The target was a tetratricopeptide repeat protein from Litoribacter, possibly a single domain of it.

Target sequence: MAFEGEYRKIKAKSEFIRSANEAWSKDFEILQTWRKKGQESEKSQDYLAAIEFYKICIQHGKGSDFLTLANYVHDINRIIILYTKTRQISPLTQLLESLLLDYPKSLHVAEWQIRLKTISKDHPTQM

Starting antibody Fv, numbered sequentially along each chain: VH: QVQLVQSGSELKKPGASVKVSCKASGYNFTNRAMNWVRQAPGQGLEWMGWINTFTGDPTYAQGFTGRFVFSLDTSVSTAYLQISSLKAEDTAVYYCARNRQPPPPSVIKPSAMDVWGQGTTVTVSS VL: DIQMTQSPSTLSASVGDRVTITCRASQSVTNKLAWYQQKPGKAPKLLIYKRDFRDSGVPSRFSGSGSGTEFTLTISSLQPDDFATYYCQQSYEIPLTFGQGTKLEIK

Predicted structure:
């Protein structure tokens, strides 16, 4: 009786952990599929297509119950670089502002704030 | 198909008790916290609290810490709301609603409610 | 506690109209804002979570937007099935709190 109750608790915890890991892995595989398309587009210098694929990665990561910022910050960094390279200042500003709004406690906040200050200094009329 | 099926409507007198059930199917019951939400006639939605379906630990919103008890029977994937010492002001529709975010074993994260029971009307009149 | 205030309380519109409903939080909730649709006698149905993500099966005419304290639900072309009451809910902290509702009526 007591031993069977303890066994059921251990089994339930193990099944919960396995189910959560499977859900995370499924969501991450979807993200990696889009990331690969972004990377392929970037290698062929189709920067506009690369940006769109990396946006899909970010939107998927933000919508997931299982993924965290650490899982898709790479894709954010690629978009920042590509917006800078293609001189898309308004989308870059909007991205950085949304990141500060959505992730106010992130370790990346200081970096994003510095990038916004740099943009305002270099492009004072495009805010 | 994920589904929450609640027990039928109840007509009660002041001072009585009621126990509303919410049977889950189509998912692992202990993977998602269960919210309870009240809607008085003609009124909006009011969060009563939730129960961690893995640990059985309830959390009650202020105003629901006395006469309201959340409980579980995980062997039949069912959550319960018990209201004791019923008052006329308890007249409402009571919903169970599944937390969208799966809990870690010890901590529930706040979330939207992605699946709702059909509601149980509790009417308290003399 | 985070208070959620919706406007307008009632909105009259015609099929085909673009409709917006506003929800204001008393403090920032980041992107942790949900929208529900409720028809008379029925349970609420999740439309939008995390400010701008549609729940599975929700038509693309529903969209969410906003900033930490001010959020909108937009229906781009109103359909007959869309006449209902709409609620916002913050999912940033407990107690979870709902707006008071916006009733969308046929003009």

The structures and outcomes described here were all predicted by computer, and no binding was measured.

In round one, heavy-chain R100H scored far below the starting design. Arg100, in CDR-H3, had formed a salt bridge with the target's Asp65 and a hydrogen bond to the backbone of its Gly63. With histidine, the antibody could not be placed reliably on the target. Shorter and mostly uncharged, histidine was probably unable to replace that ion pair, and arginine stayed.

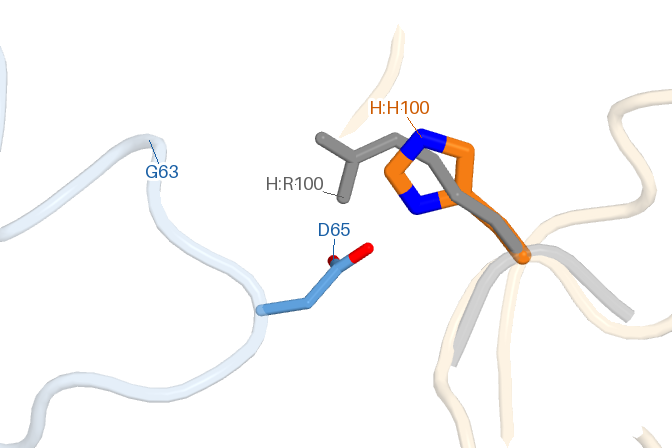
Heavy-chain R100H beside target Gly63 and Asp65, with the old side chain in gray, the new one in orange and target residues in blue. The close-ups each come from a single predicted structure, whose polar contacts are dashed; the text follows the consensus of the predictions, so the two can differ.

Predicted binding was stronger with heavy-chain P102R, in the same loop. Proline had rested against the target's Asp65 and Phe66. Arginine kept the Phe66 contact and reached target Ser19, packing against it and forming a hydrogen bond, while heavy-chain Phe54 gained contact with target Phe16. The longer, more flexible side chain may have covered this surface better. The change was carried forward.

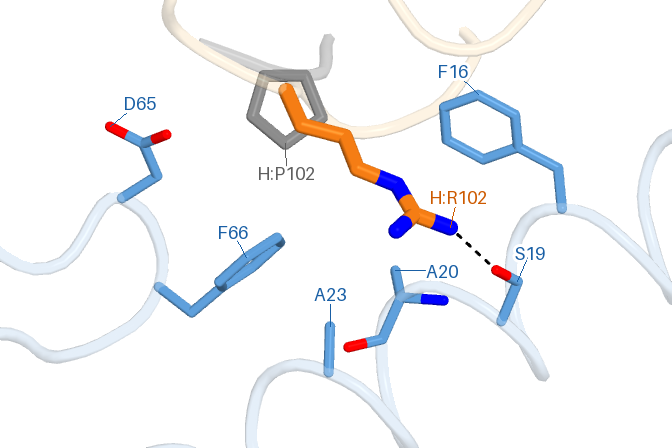
Heavy-chain P102R with target Phe16, Ser19, Ala20, Asp65 and Phe66.

Heavy-chain N31S, in CDR-H1, scored about level with the best design so far. Asparagine and serine both lay against the target's Phe16, which suggested that either small polar side chain could serve there. Asn31 was retained.

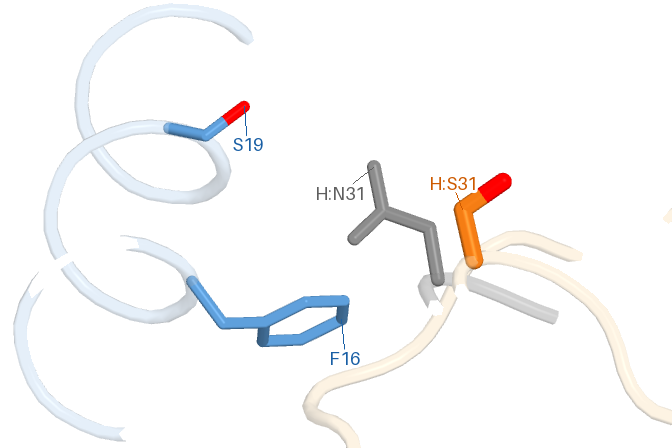
Heavy-chain N31S near target Phe16 and Ser19.

With heavy-chain F54S, predicted binding was weaker. The phenylalanine, in CDR-H2, had covered Ala12, Lys13 and Phe16 on a target helix, whereas serine made no lasting contact. A hydrogen bond from heavy-chain Gln101 to the backbone of target Asp65 also disappeared. This largely nonpolar patch, which can include the carbon stem of the lysine, seemed to need more hydrophobic bulk than serine offered. Phe54 stayed.

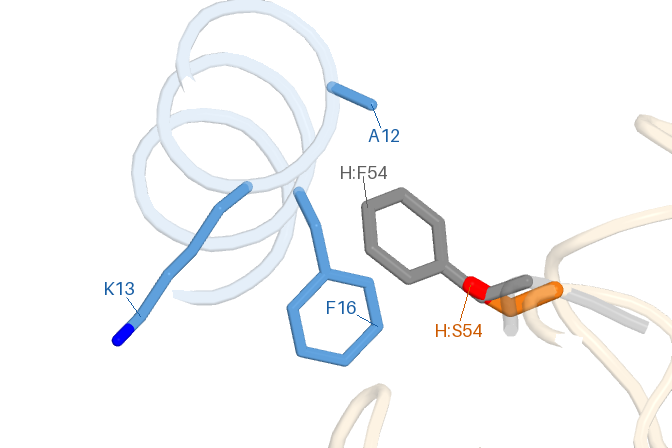
Heavy-chain F54S opposite target Ala12, Lys13 and Phe16.

Heavy-chain R102E scored below the best design so far and was dropped. Glutamate still touched the target's Phe66, but lost arginine's packing and hydrogen bond with Ser19. Heavy-chain Gln101 again lost its bond to the target's Asp65 backbone. A carboxylate is costly to strip of water, and it may have been a poor fit between an aromatic ring and a nearby aspartate.

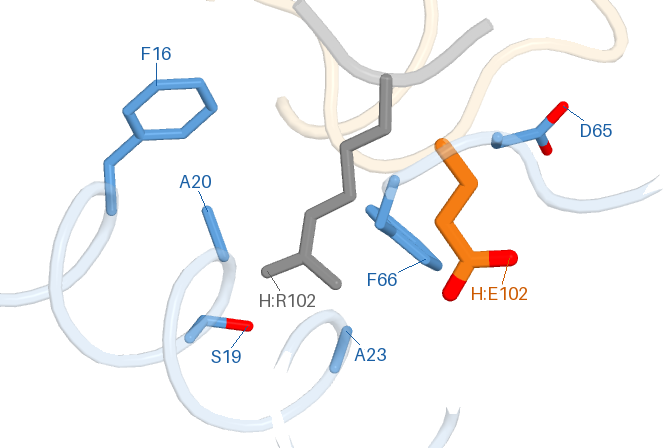
Heavy-chain R102E with target Phe16, Ser19, Asp65 and Phe66.

Round six tried heavy-chain R100Q, and predicted binding was far weaker. In place of arginine's links to target Asp65 and Gly63, the model gave no dependable arrangement of the complex. Glutamine can donate hydrogen bonds but has no charge. Taken with the histidine result, this pointed to a need for arginine's charge, its reach or both, and Arg100 remained.

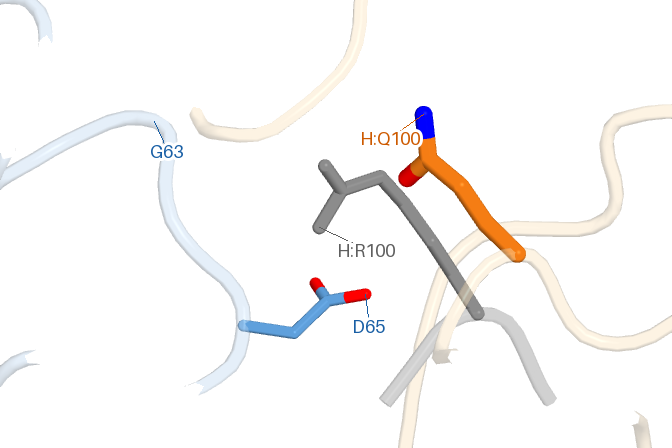
Heavy-chain R100Q beside target Gly63 and Asp65.

Heavy-chain P104S scored above the best design so far and took its place. Both proline and serine only grazed the target's Phe16, so the contacts did not explain the gain. Removing a rigid residue from the proline-rich CDR-H3 may have let the loop settle more comfortably.

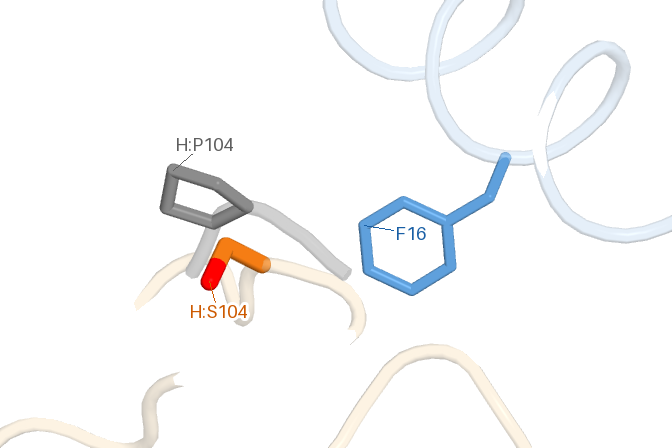
Heavy-chain P104S near target Phe16.

Light-chain T30R, in CDR-L1, made predicted binding much weaker. Threonine had sat against the target's Asp102 and Pro104, and with arginine the position of the antibody became uncertain. A positive charge near an aspartate might seem attractive, but the long side chain may not have fitted where the compact one did. The change was discarded.

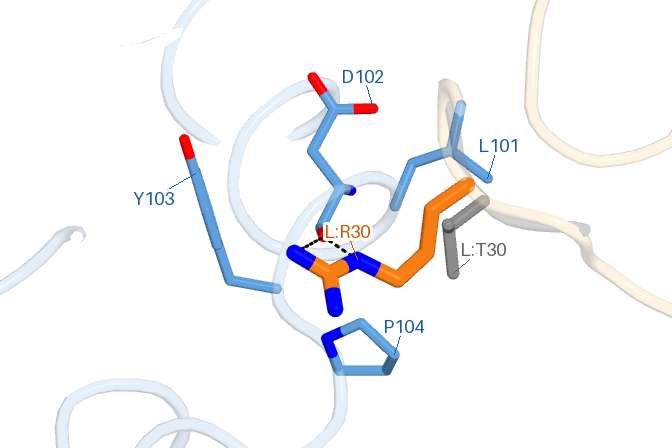
Light-chain T30R with target Leu101, Asp102, Tyr103 and Pro104.

Light-chain F53Y, in CDR-L2, scored far below the best design so far. Phenylalanine had lain across the target's Gln59, Lys62 and Gly63. Tyrosine kept those contacts and added hydrogen bonds to the backbone of Gln59 and Gly63, so the contacts alone gave no reason for the fall. Perhaps the site had little room beyond a phenyl ring, or burying the hydroxyl cost more than its bonds returned. Phe53 was kept.

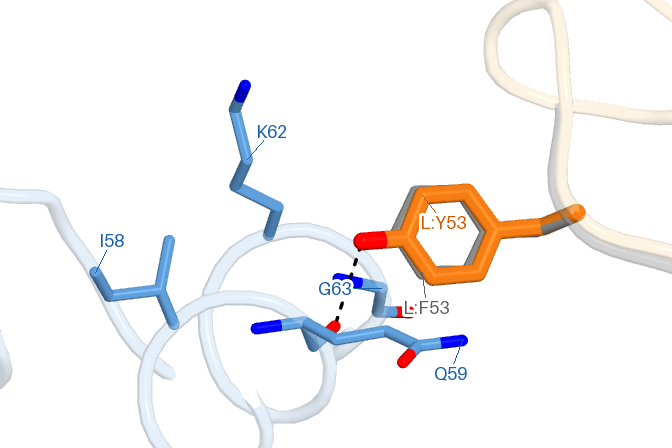
Light-chain F53Y against target Gln59, Lys62 and Gly63.

Next door, light-chain D52E strengthened predicted binding. Aspartate had made no persistent contact, while glutamate formed a salt bridge with the target's Lys62. One extra methylene group apparently brought the same negative charge within reach. This became the best design so far.

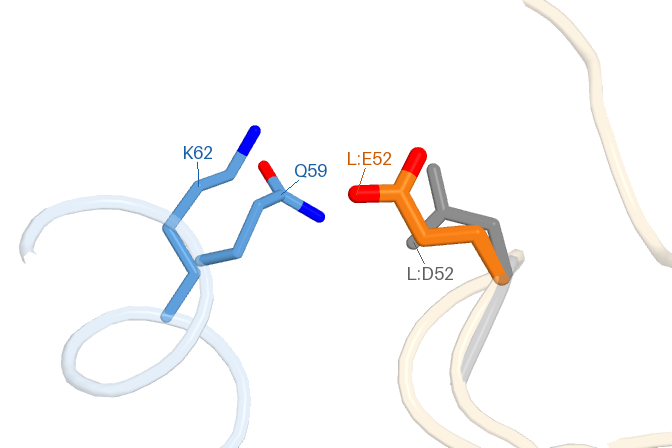
Light-chain D52E with target Gln59 and Lys62.

Round eleven repeated light-chain T30R, now alongside Glu52, and it again scored far below the best design so far. This time the contacts could be read: arginine touched target Pro104 but gave up threonine's contact with Asp102 and formed no salt bridge to it. Light-chain Glu52 came close to the like-charged Asp102, and heavy-chain Phe54 lost contact with target Phe16, although heavy-chain Arg100 regained a hydrogen bond to the target's Gly63 backbone. Such scattered effects suggested that the bulky residue had shifted the whole antibody. Thr30 stayed.

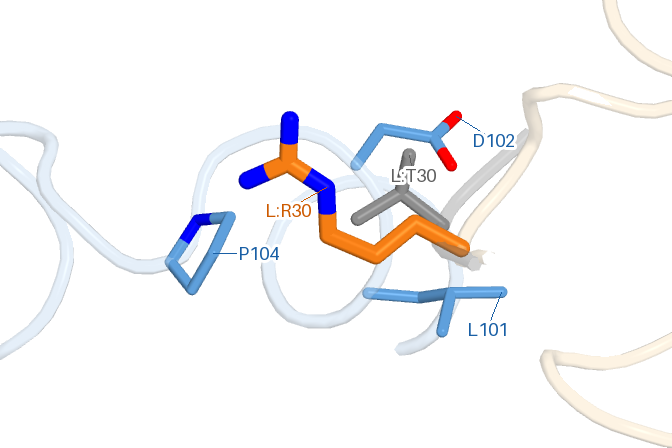
Light-chain T30R beside target Leu101, Asp102 and Pro104.

Predicted binding was stronger after heavy-chain R102M, and the change was adopted. By then, arginine had been hydrogen bonding to the target's Ser19 and Phe16 backbone and packing against Ser19, Ala20 and Phe66. Methionine traded all of this for packing on Phe16, and heavy-chain Gln101 recovered its bond to the target's Asp65 backbone. Positive charge was evidently not required. Across the residues tried here, a long, flexible side chain without negative charge seemed to suit the site, and methionine may have gained by meeting the aromatic ring with no charge to bury.

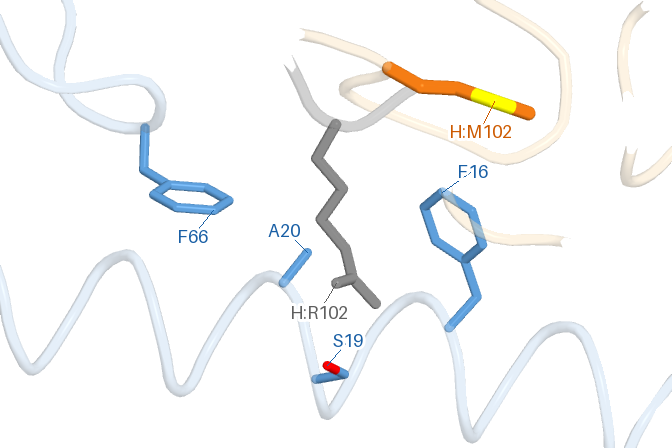
Heavy-chain R102M with target Phe16, Ser19, Ala20 and Phe66.

Light-chain F53W scored far below the best design so far and was set aside. Tryptophan touched the same target residues as phenylalanine, Gln59, Lys62 and Gly63, leaving no lost contact to account for the result. Since tyrosine had also fared badly, a close fit that tolerated no enlargement of the ring was a plausible reading.

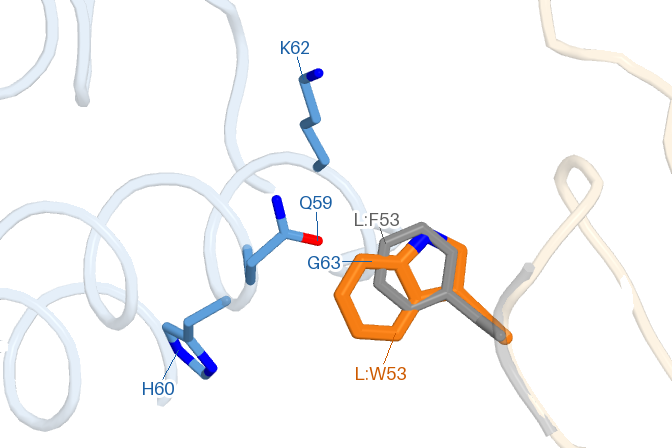
Light-chain F53W against target Gln59, His60, Lys62 and Gly63.

Light-chain R51T left predicted binding far weaker. Arginine, in CDR-L2, had formed a salt bridge with the target's Asp102 while sitting near the like-charged Lys62. Threonine removed both interactions and held no contact of its own. Light-chain Glu52 regained its salt bridge with Lys62, and light-chain Ser67 picked up contacts with target Leu101 and Asp102, but light-chain Tyr49 stopped packing on target Gly63. The arginine's bridge appeared to be worth more than the repulsion it brought, and Arg51 was retained.

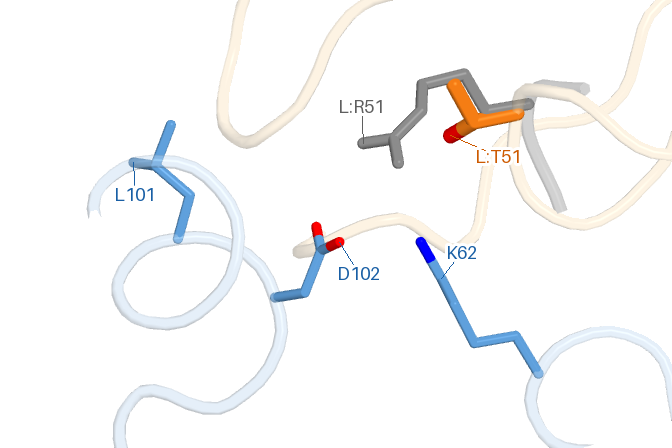
Light-chain R51T with target Lys62, Leu101 and Asp102.

The best design overall came from round twelve. It carried heavy-chain P102M, reached by way of arginine, heavy-chain P104S and light-chain D52E. It scored far above the starting design, and its interface was predicted with confidence.

Final sequence: VH: QVQLVQSGSELKKPGASVKVSCKASGYNFTNRAMNWVRQAPGQGLEWMGWINTFTGDPTYAQGFTGRFVFSLDTSVSTAYLQISSLKAEDTAVYYCARNRQMPSPSVIKPSAMDVWGQGTTVTVSS VL: DIQMTQSPSTLSASVGDRVTITCRASQSVTNKLAWYQQKPGKAPKLLIYKREFRDSGVPSRFSGSGSGTEFTLTISSLQPDDFATYYCQQSYEIPLTFGQGTKLEIK

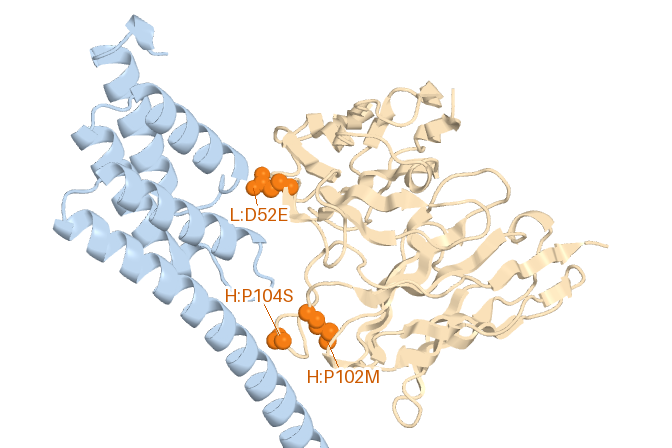
The whole final complex, with the target in pale blue, the antibody in pale orange and the side chains that differ from the start as orange spheres.

For this target, the predictions favored an arginine at each of two aspartates: heavy-chain Arg100 at Asp65 and light-chain Arg51 at Asp102. They also favored nonpolar cover around the target's Phe16, supplied by heavy-chain Phe54 and Met102, with Pro105 and Asn31 alongside. Heavy-chain position 31 accepted serine too, and position 104 did better with serine than proline. In the light chain, the preferences were a compact threonine at 30, a plain phenyl ring at 53 and glutamate at 52, which could reach target Lys62 or, as in the final model, hydrogen bond to Gln59. Light-chain Tyr49 and Lys50 bonded to the target backbone from Lys62 to Ser64, but were never varied.

The predictions argued against shorter, neutral replacements for either arginine, serine at heavy-chain 54, an acid at heavy-chain 102, and larger side chains at light-chain 30 or 53. Extra hydrogen bonds were no guarantee of a higher score, and fit to the local surface appeared to matter more.